The target is the lysozyme inhibitor LprI-like N-terminal domain-containing protein from Alphaproteobacteria.

Target (residues unprefixed): MIILSSLLLTAQAAAGMPDCADPQVQSEMNICAHREWEQADAELNALWPQMRAIMQREDGYAVEDDQPGYWESLLEAQRAWIAYRDAHCRLSSYDARGGTMQPFLHSTCMTVLTERRTEELRELTRNQMSGEAKPGTEN

Starting antibody Fv (heavy chain H:, light chain L:, each numbered sequentially): VH: EVQLVESGGGLVQPGGSLRLSCAASGFTFISFMSSWVRQAPGKGLEWVSVIIYSGTTYYADSVKGRFTISRHNSKNTLYLQMNSLRAEDTAVYYCARYKNGLAVWGQGTTVTVSS VL: DIVMTQSPSFLSASVGDRVTITCRASQGIGYDLAWYQQKPGKAPKLLIYAASNLQSGVPSRFSGSGSGTEFTLTISSLQPEDFATYYCQQLNFLKQKTFGQGTKLEIK

Predicted complex (target, then binder):
């Protein structure tokens, strides 16, 4: 819902996939950088169900106040982060606005921010991801 | 009006090392991509290196493996570490900030590599 | 590598002349070309970006055109302050930002 991987370049490049070890032209660099971001996005998306489960479990404990719960707060934070990521990477790509390397600047920014966010989320729940699962209460 | 000021140039023997710095003064110019460009005496401009927002770096073949570009974002400072210097590295070194081209340049710092 | 070749390397002209400098890329670079002016003892100054866009503060007598492999810088009516060396630079391929060898424009 919040984190989606959307890729059009890999489908269009399937017949002529570049060797991303050493791209020789800017268009290959652009495709390879987008692929790298897709991998970072996929890693974040793979983490997300665990983040949700942990936060919803925390919400299962009784707390008497009018503040938002853990899941609602994380979801709000993630939506704000997506808006920040998209706007910031658009801004950082404007160094080459309208140029052939603009997509490369955009994708490399997206990768860095997405990898950083994944690590932030892991740090938030490091002690909660011991690998032990309890039978959950029905939500 | 943004000013870029290079420093750290000087005379160095072949095989030596030098670290150039580039600091911005005046009001901030929005740019995430920075380059070093050099000019040997009586010669044309030669692009040396670039760093982009992500921290990814690229180098001219003539300096690859010997020079390292880096930056300190909180100090708004760009660096060029030059190792294994050669006589052909003798030049004025400019830092420049990219905005649809190299839009802002420093005045340059001179590096002389000589015995 | 993308090789940028300027012509002529040297040009002598009079105030009021129309001057054209050519830059040729060894492979297609789209519109990813910049022009710079450099006066002796000074840093270069960006004139034109994206082949034809005039940088802020640059007089309208300067213009750029071209795409792909062939580009021109034109000064429509040469002024005394325009005597300088001019460089083109390809900005297409991030791994190298190759300059042309320069064109020195001198007063006749």
């Amino acid at each position: 819902m919040i984190i989606l991987s959307s890729l059009l370049l890999t489908a269009q490049a399937a017949a002529g996939m570049p060797d991303c070890a050493d791209p020789q032209v800017q268009s290959e660099m652009n495709i390879c950088a987008h692929r790298e971001w897709e991998q970072a996005d996929a890693e974040l998306n793979a983490l997300w169900p665990q983040m949700r489960a942990i936060m919803q479990r925390e919400d299962g404990y009784a707390v008497e106040d009018d503040q938002p719960g853990y899941w609602e707060s994380l979801l709000e934070a993630q939506r704000a982060w997506i808006a920040y990521r998209d706007a910031h990477c658009r801004l950082s790509s404007y160094d080459a606005r309208g140029g052939t390397m603009q997509p490369f600047l955009h994708s490399t920014c997206m990768t860095v921010l997405t990898e950083r966010r994944t690590e932030e989320l892991r740090e938030l729940t490091r002690n909660q991801m011991s690998g032990e699962a309890k039978p959950g209460t029905e939500n | 009006e943004v000013q870029l000021v290079e420093s750290g140039g000087g005379l160095v023997q072949p095989g030596g090392s030098l670290r150039l710095s580039c600091a911005a003064s005046g009001f901030t110019f929005i740019s995430f991509m920075s380059s070093w460009v050099r000019q040997a005496p009586g010669k044309g401009l030669e692009w040396v290196s670039v760093i982009i927002y992500s921290g990814t770096t690229y180098y001219a073949d003539s300096v690859k493996g010997r020079f390292t570009i880096s930056r300190h974002n909180s100090k708004n400072t760009l660096y060029l570490q030059m190792n294994s210097l050669r006589a052909e590295d003798t030049a004025v070194y400019y830092c420049a900030r990219y905005k649809n081209g190299l839009a802002v340049w420093g005045q340059g710092t001179t590096v002389t590599v000589s015995s | 590598d993308i090789v940028m070749t300027q012509s002529p390397s040297f040009l002598s002209a009079s105030v009021g002349d129309r001057v054209t400098i050519t830059c040729r890329a060894s492979q297609g670079i789209g519109y990813d070309l910049a022009w710079y002016q450099q006066k002796p003892g000074k840093a270069p100054k960006l004139l034109i970006y994206a082949a034809s866009n005039l940088q802020s503060g640059v007089p309208s007598r300067f213009s750029g055109s071209g795409s792909g492999t062939e580009f021109t810088l034109t000064i429509s009516s040469l002024q005394p302050e325009d005597f300088a060396t001019y460089y083109c630079q390809q900005l297409n391929f991030l791994k190298q930002k190759t300059f042309g060898q320069g064109t020195k424009l001198e007063i006749k």

Every structure and outcome here comes from prediction, and no affinity has been measured.

## Design 1: H:I52L

Q: H:Ile52 in CDR-H2 rests against the target's helical Phe104, Leu105 and Thr108. What does H:I52L do?

A: The swap is computed to be strongly unfavorable and is dropped. Leucine keeps Phe104 and Leu105 but loses Thr108. The two side chains are equally large, so isoleucine's branch near the backbone probably fits this surface better.

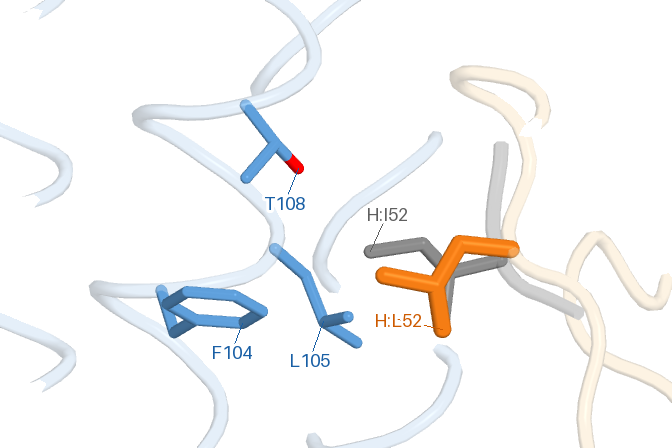
H:I52L beside Phe104, Leu105 and Thr108, with the old side chain gray, the new one orange and target residues blue. These views use one predicted model apiece and draw its polar contacts as dashes; some don't hold up in repeat predictions, and the text doesn't count them.

## Design 2: H:N100M

Q: H:Asn100 in CDR-H3 hydrogen-bonds to the backbones of Asp95 and Arg97. How does H:N100M fare?

A: The calculation is indifferent, so the parent sequence stays. Methionine loses the Arg97 bond but preserves the backbone-to-backbone bond with Asp95, suggesting that the asparagine amide adds little.

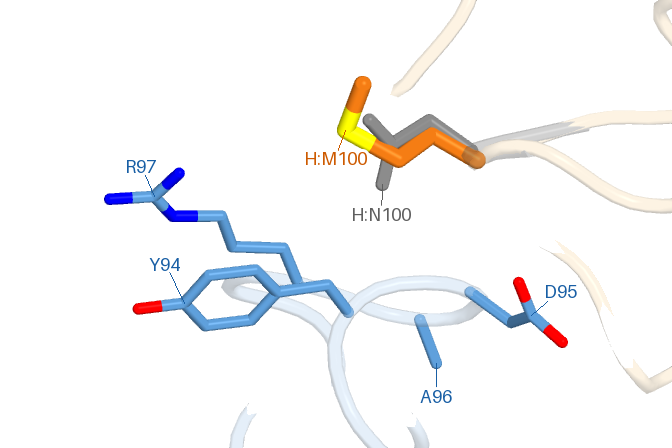
H:N100M with Tyr94, Asp95, Ala96 and Arg97.

## Design 3: H:Y58F

Q: H:Tyr58 in CDR-H2 touches Met29. What follows when H:Y58F removes its hydroxyl?

A: This design is favored by the calculation and becomes the parent sequence. The ring now meets Phe104 as well as Met29, and H:Ser54 gains Val112. A wholly nonpolar ring likely settles more easily against this hydrophobic patch.

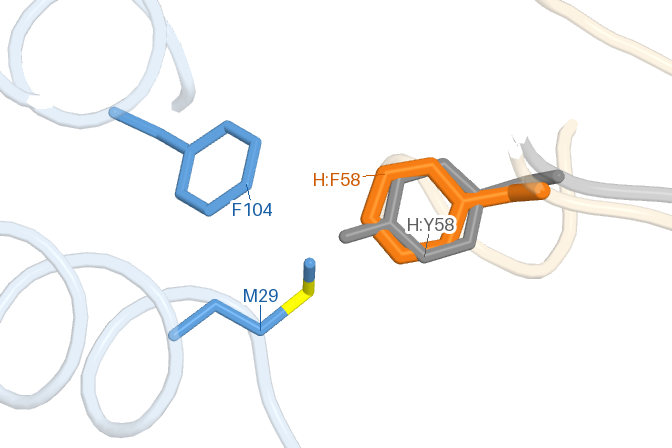
H:Y58F with Met29 and Phe104.

## Design 4: H:S54D

Q: H:Ser54 in CDR-H2 lies against Thr108 and Val112. What happens with H:S54D?

A: It is heavily disfavored by the calculation and is discarded. The complex cannot be modelled reliably, so the new contacts are unknown. A larger, charged group may be hard to accommodate against this uncharged stretch of helix.

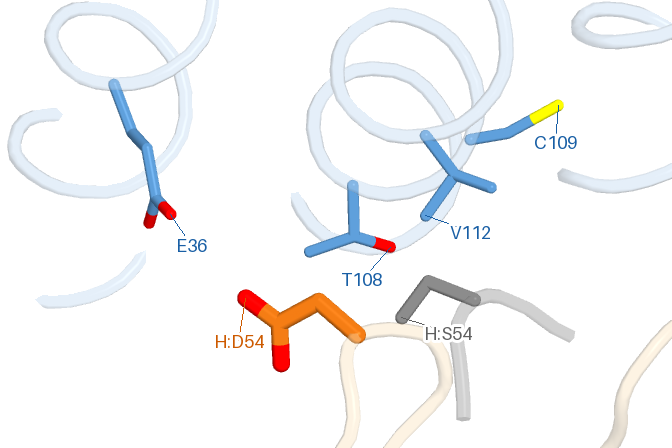
H:S54D with Glu36, Thr108, Cys109 and Val112.

## Design 5: L:L94I

Q: L:Leu94 in CDR-L3 contacts Met29, Met101 and Phe104, while its backbone hydrogen-bonds to Gln26. What does L:L94I bring?

A: The change is computed to be favorable and joins the parent sequence. Isoleucine retains the bond, Met101 and Phe104, and leans on Gln26 instead of Met29. Its shape may suit this mostly hydrophobic site better, though the traded contact alone does not explain the gain.

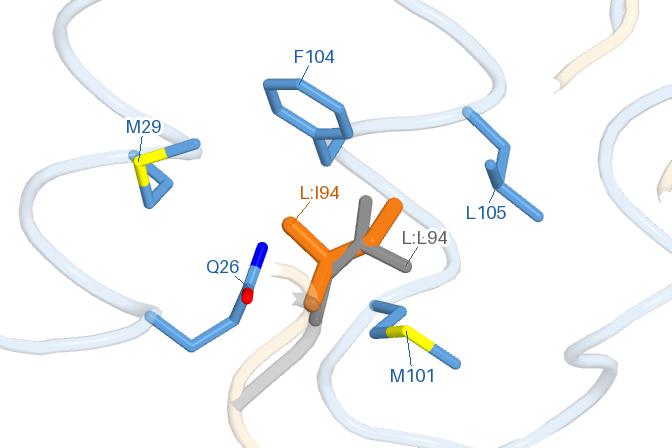
L:L94I with Gln26, Met29, Met101 and Phe104.

## Design 6: L:K97L

Q: L:Lys97 in CDR-L3 sits against Met101. How does L:K97L compare?

A: Leucine is favored by the calculation and is carried forward. It still touches Met101, while H:Tyr98 loses its contacts with Asp95, Ala96 and Met101. The lysine had no salt bridge, so the benefit plausibly comes from removing an unpaired charge beside a nonpolar methionine.

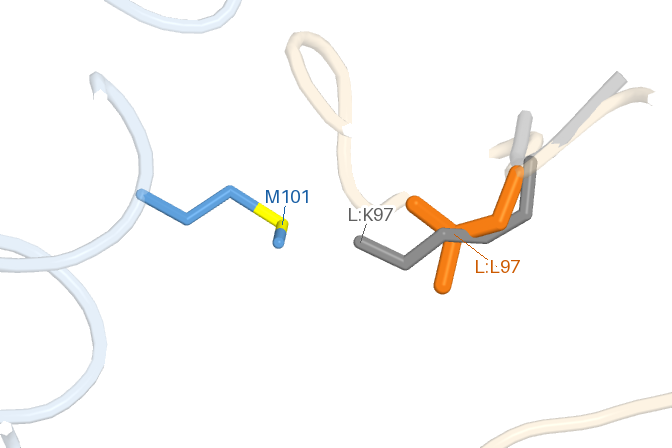
L:K97L beside Met101.

## Design 7: L:I94N

Q: L:Ile94 touches Gln26, Met101 and Phe104 and makes a backbone hydrogen bond to Gln26. What comes of L:I94N?

A: The result is computed to be unfavorable, and isoleucine stays. Asparagine keeps the Gln26 bond, hydrogen-bonds to the Gln24 backbone and touches Val25, but leaves Met101 and Phe104. L:Leu97 also loses Met101, while L:Asp32 and L:Asn92 gain contact with Gly99 and Thr100, respectively. These additions apparently cannot replace the hydrophobic packing.

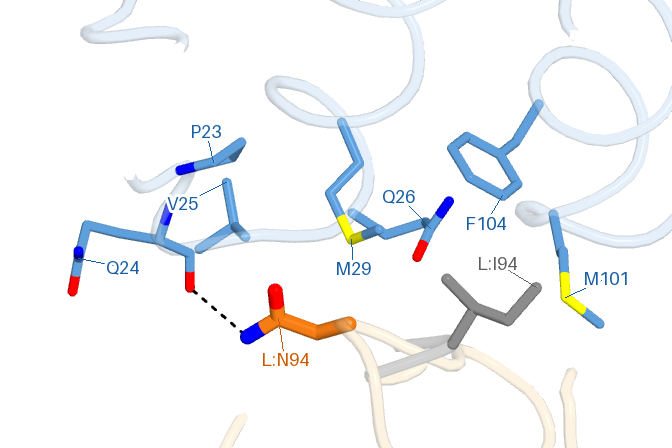
L:I94N with Gln24, Val25, Gln26, Met101 and Phe104.

## Design 8: L:F93L

Q: L:Phe93 in CDR-L3 spreads across Gln24, Val25, Gln26 and Met29. What is the effect of L:F93L?

A: The swap is computed to be neutral and is not kept. Leucine reaches only Val25, while L:Ile94 picks up Met29. Either the ring's broad coverage is worth little, or the neighbor makes up for it.

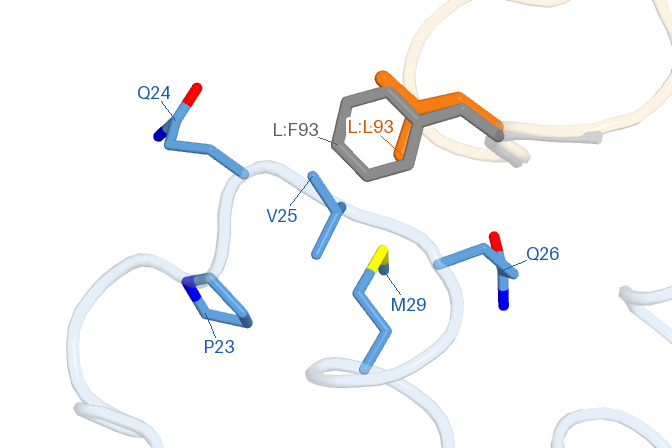
L:F93L with Gln24, Val25, Gln26 and Met29.

## Design 9: L:N92Y

Q: L:Asn92 in CDR-L3 hydrogen-bonds to Thr100 in a target loop. Where does L:N92Y lead?

A: The calculation shows no clear preference, so asparagine remains. Tyrosine gives up the hydrogen bond and lies against Gln26 and Thr100, which seems a roughly even exchange.

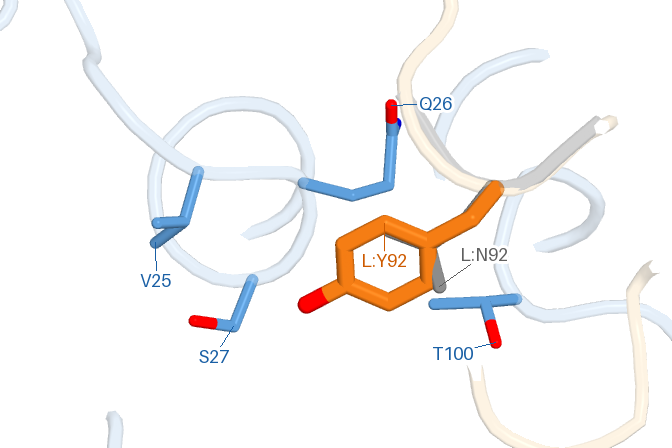
L:N92Y with Gln26 and Thr100.

## Design 10: L:I94Y

Q: L:Ile94 still sits among Gln26, Met101 and Phe104. How does L:I94Y perform?

A: Tyrosine is strongly disfavored by the calculation, leaving the parent sequence unchanged. It keeps the Gln26 backbone bond and touches Met29, Met101 and Phe104, much as leucine did, but L:Leu97 loses Met101. The bulky ring may disturb the surrounding packing. With the asparagine result, this points to a site suited to a medium-sized aliphatic side chain.

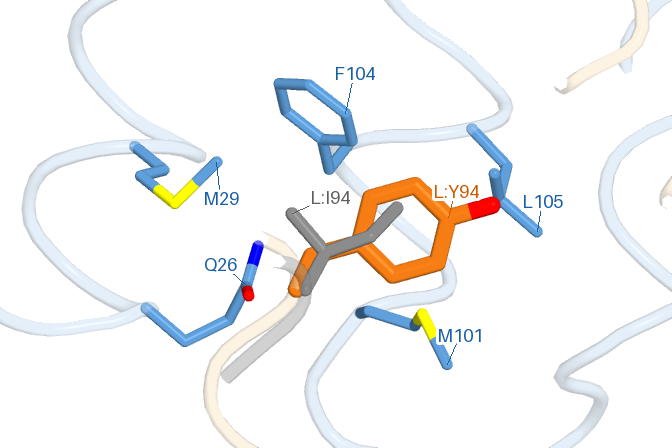
L:I94Y with Gln26, Met29, Met101 and Phe104.

## Design 11: H:S31Y

Q: H:Ser31 in CDR-H1 only grazes Asp95. What does H:S31Y change?

A: This design is computed to be about level with the parent sequence and is set aside. Tyrosine reaches His88, but H:Phe32 no longer rests on Leu91, Ser92 and Asp95. The gain and loss may cancel.

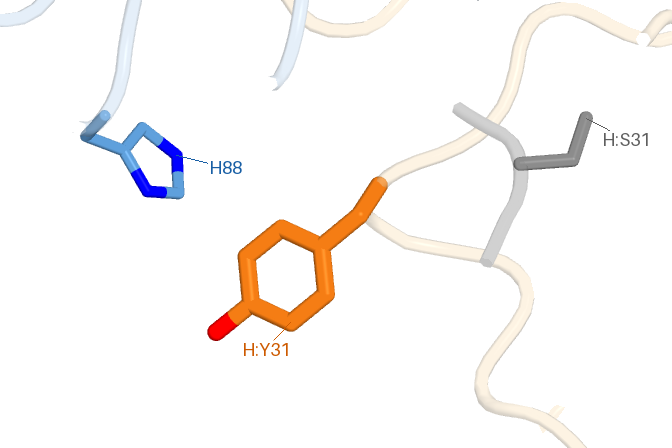
H:S31Y near His88, with the old binder superimposed on the new pose.

## Design 12: L:F93Y

Q: L:Phe93 covers Gln24, Val25, Gln26 and Met29. What happens when L:F93Y adds a hydroxyl?

A: Neither favored nor disfavored by the calculation, the swap is left out. Tyrosine keeps those contacts and hydrogen-bonds to the backbones of Pro23 and Gln24, while L:Ile94 gains Met29. Such bonds may merely replace bonds to water. Since leucine is also neutral, the position looks tolerant.

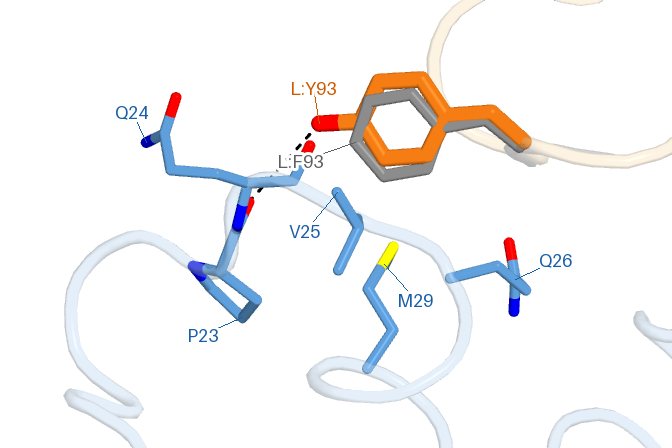
L:F93Y with Pro23, Gln24, Val25, Gln26 and Met29.

## Design 13: H:F32R

Q: H:Phe32 in CDR-H1 contacts Leu91, Ser92 and Asp95, and its backbone hydrogen-bonds to Asp95. How does H:F32R turn out?

A: Arginine is computed to make little difference, and phenylalanine is retained. The new residue touches Asp95 and forms a salt bridge with it, but loses Leu91, Ser92 and the backbone bond. The charge pair seems only to offset those losses.

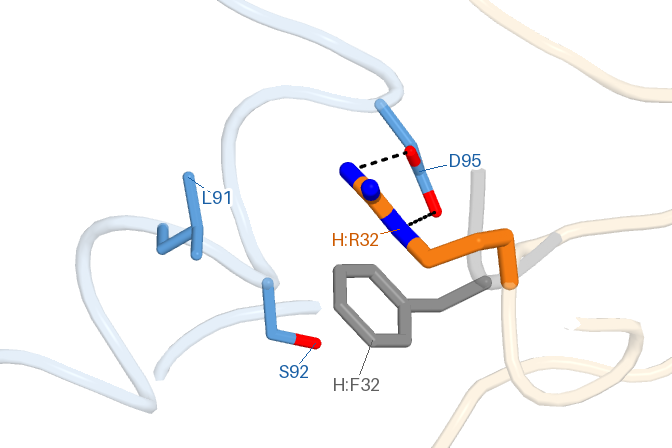
H:F32R with Leu91, Ser92 and Asp95.

## Design 14: H:S54H

Q: H:Ser54 remains against Thr108 and Val112. What does H:S54H do there?

A: Histidine is computed to be unfavorable, so serine stays. The ring touches Cys109 and Val112 but not Thr108, and H:Tyr53 loses Val112. Together with the aspartate result, this suggests little room for anything larger than serine.

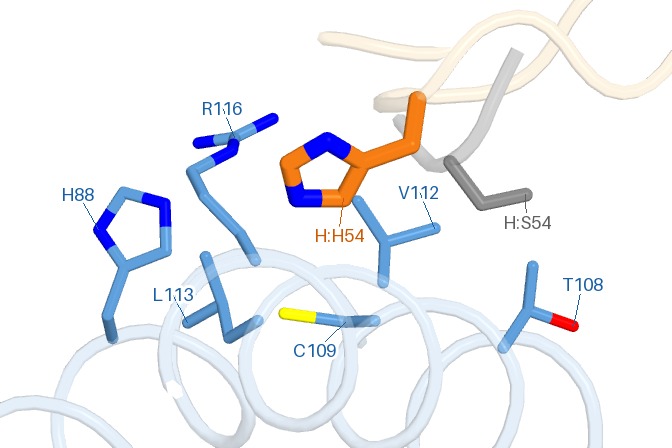
H:S54H with Thr108, Cys109 and Val112.

## What the predictions favor

The best design overall combines H:Y58F, L:L94I and L:K97L. Its interface is modelled with confidence, and it is strongly favored by the calculation over the starting antibody.

Final sequence: VH: EVQLVESGGGLVQPGGSLRLSCAASGFTFISFMSSWVRQAPGKGLEWVSVIIYSGTTFYADSVKGRFTISRHNSKNTLYLQMNSLRAEDTAVYYCARYKNGLAVWGQGTTVTVSS VL: DIVMTQSPSFLSASVGDRVTITCRASQGIGYDLAWYQQKPGKAPKLLIYAASNLQSGVPSRFSGSGSGTEFTLTISSLQPEDFATYYCQQLNFIKQLTFGQGTKLEIK

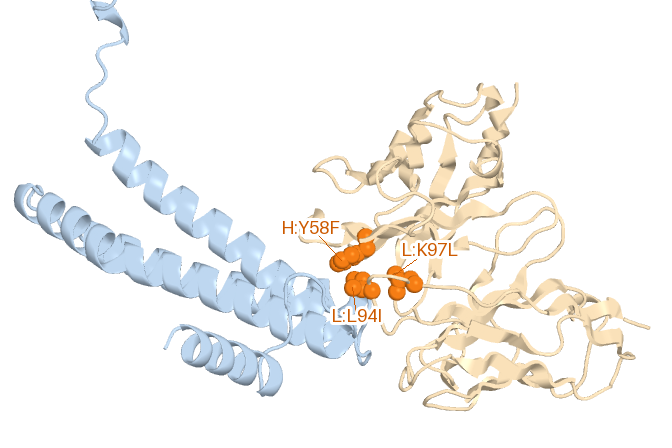
The final complex, with the target pale blue, the binder pale orange and side chains that differ from the start as orange spheres.

The predictions favor well-fitted nonpolar side chains against Met29, Met101, Phe104 and Leu105: isoleucine at H:52 and L:94, phenylalanine at H:58 and leucine at L:97. Beside Thr108 and Val112, they favor a small serine at H:54.

Around this core, the modelled interface includes H:Tyr53 hydrogen-bonded to His88, the H:Met33 backbone to Asp95, L:Asp32 to Thr100, and a salt bridge from L:Lys95 to Asp22, though none of these binder residues is tested by a swap. H:31, H:32, H:100, L:92 and L:93 tolerate the replacements tried, without gaining from the new hydrogen bonds or salt bridge.

The calculation argues against leucine at H:52, larger or charged residues at H:54, polar or bulky aromatic residues at L:94, and an unpaired charge beside Met101. For this target, predicted binding appears to depend more on the shape of the hydrophobic fit than on adding contacts.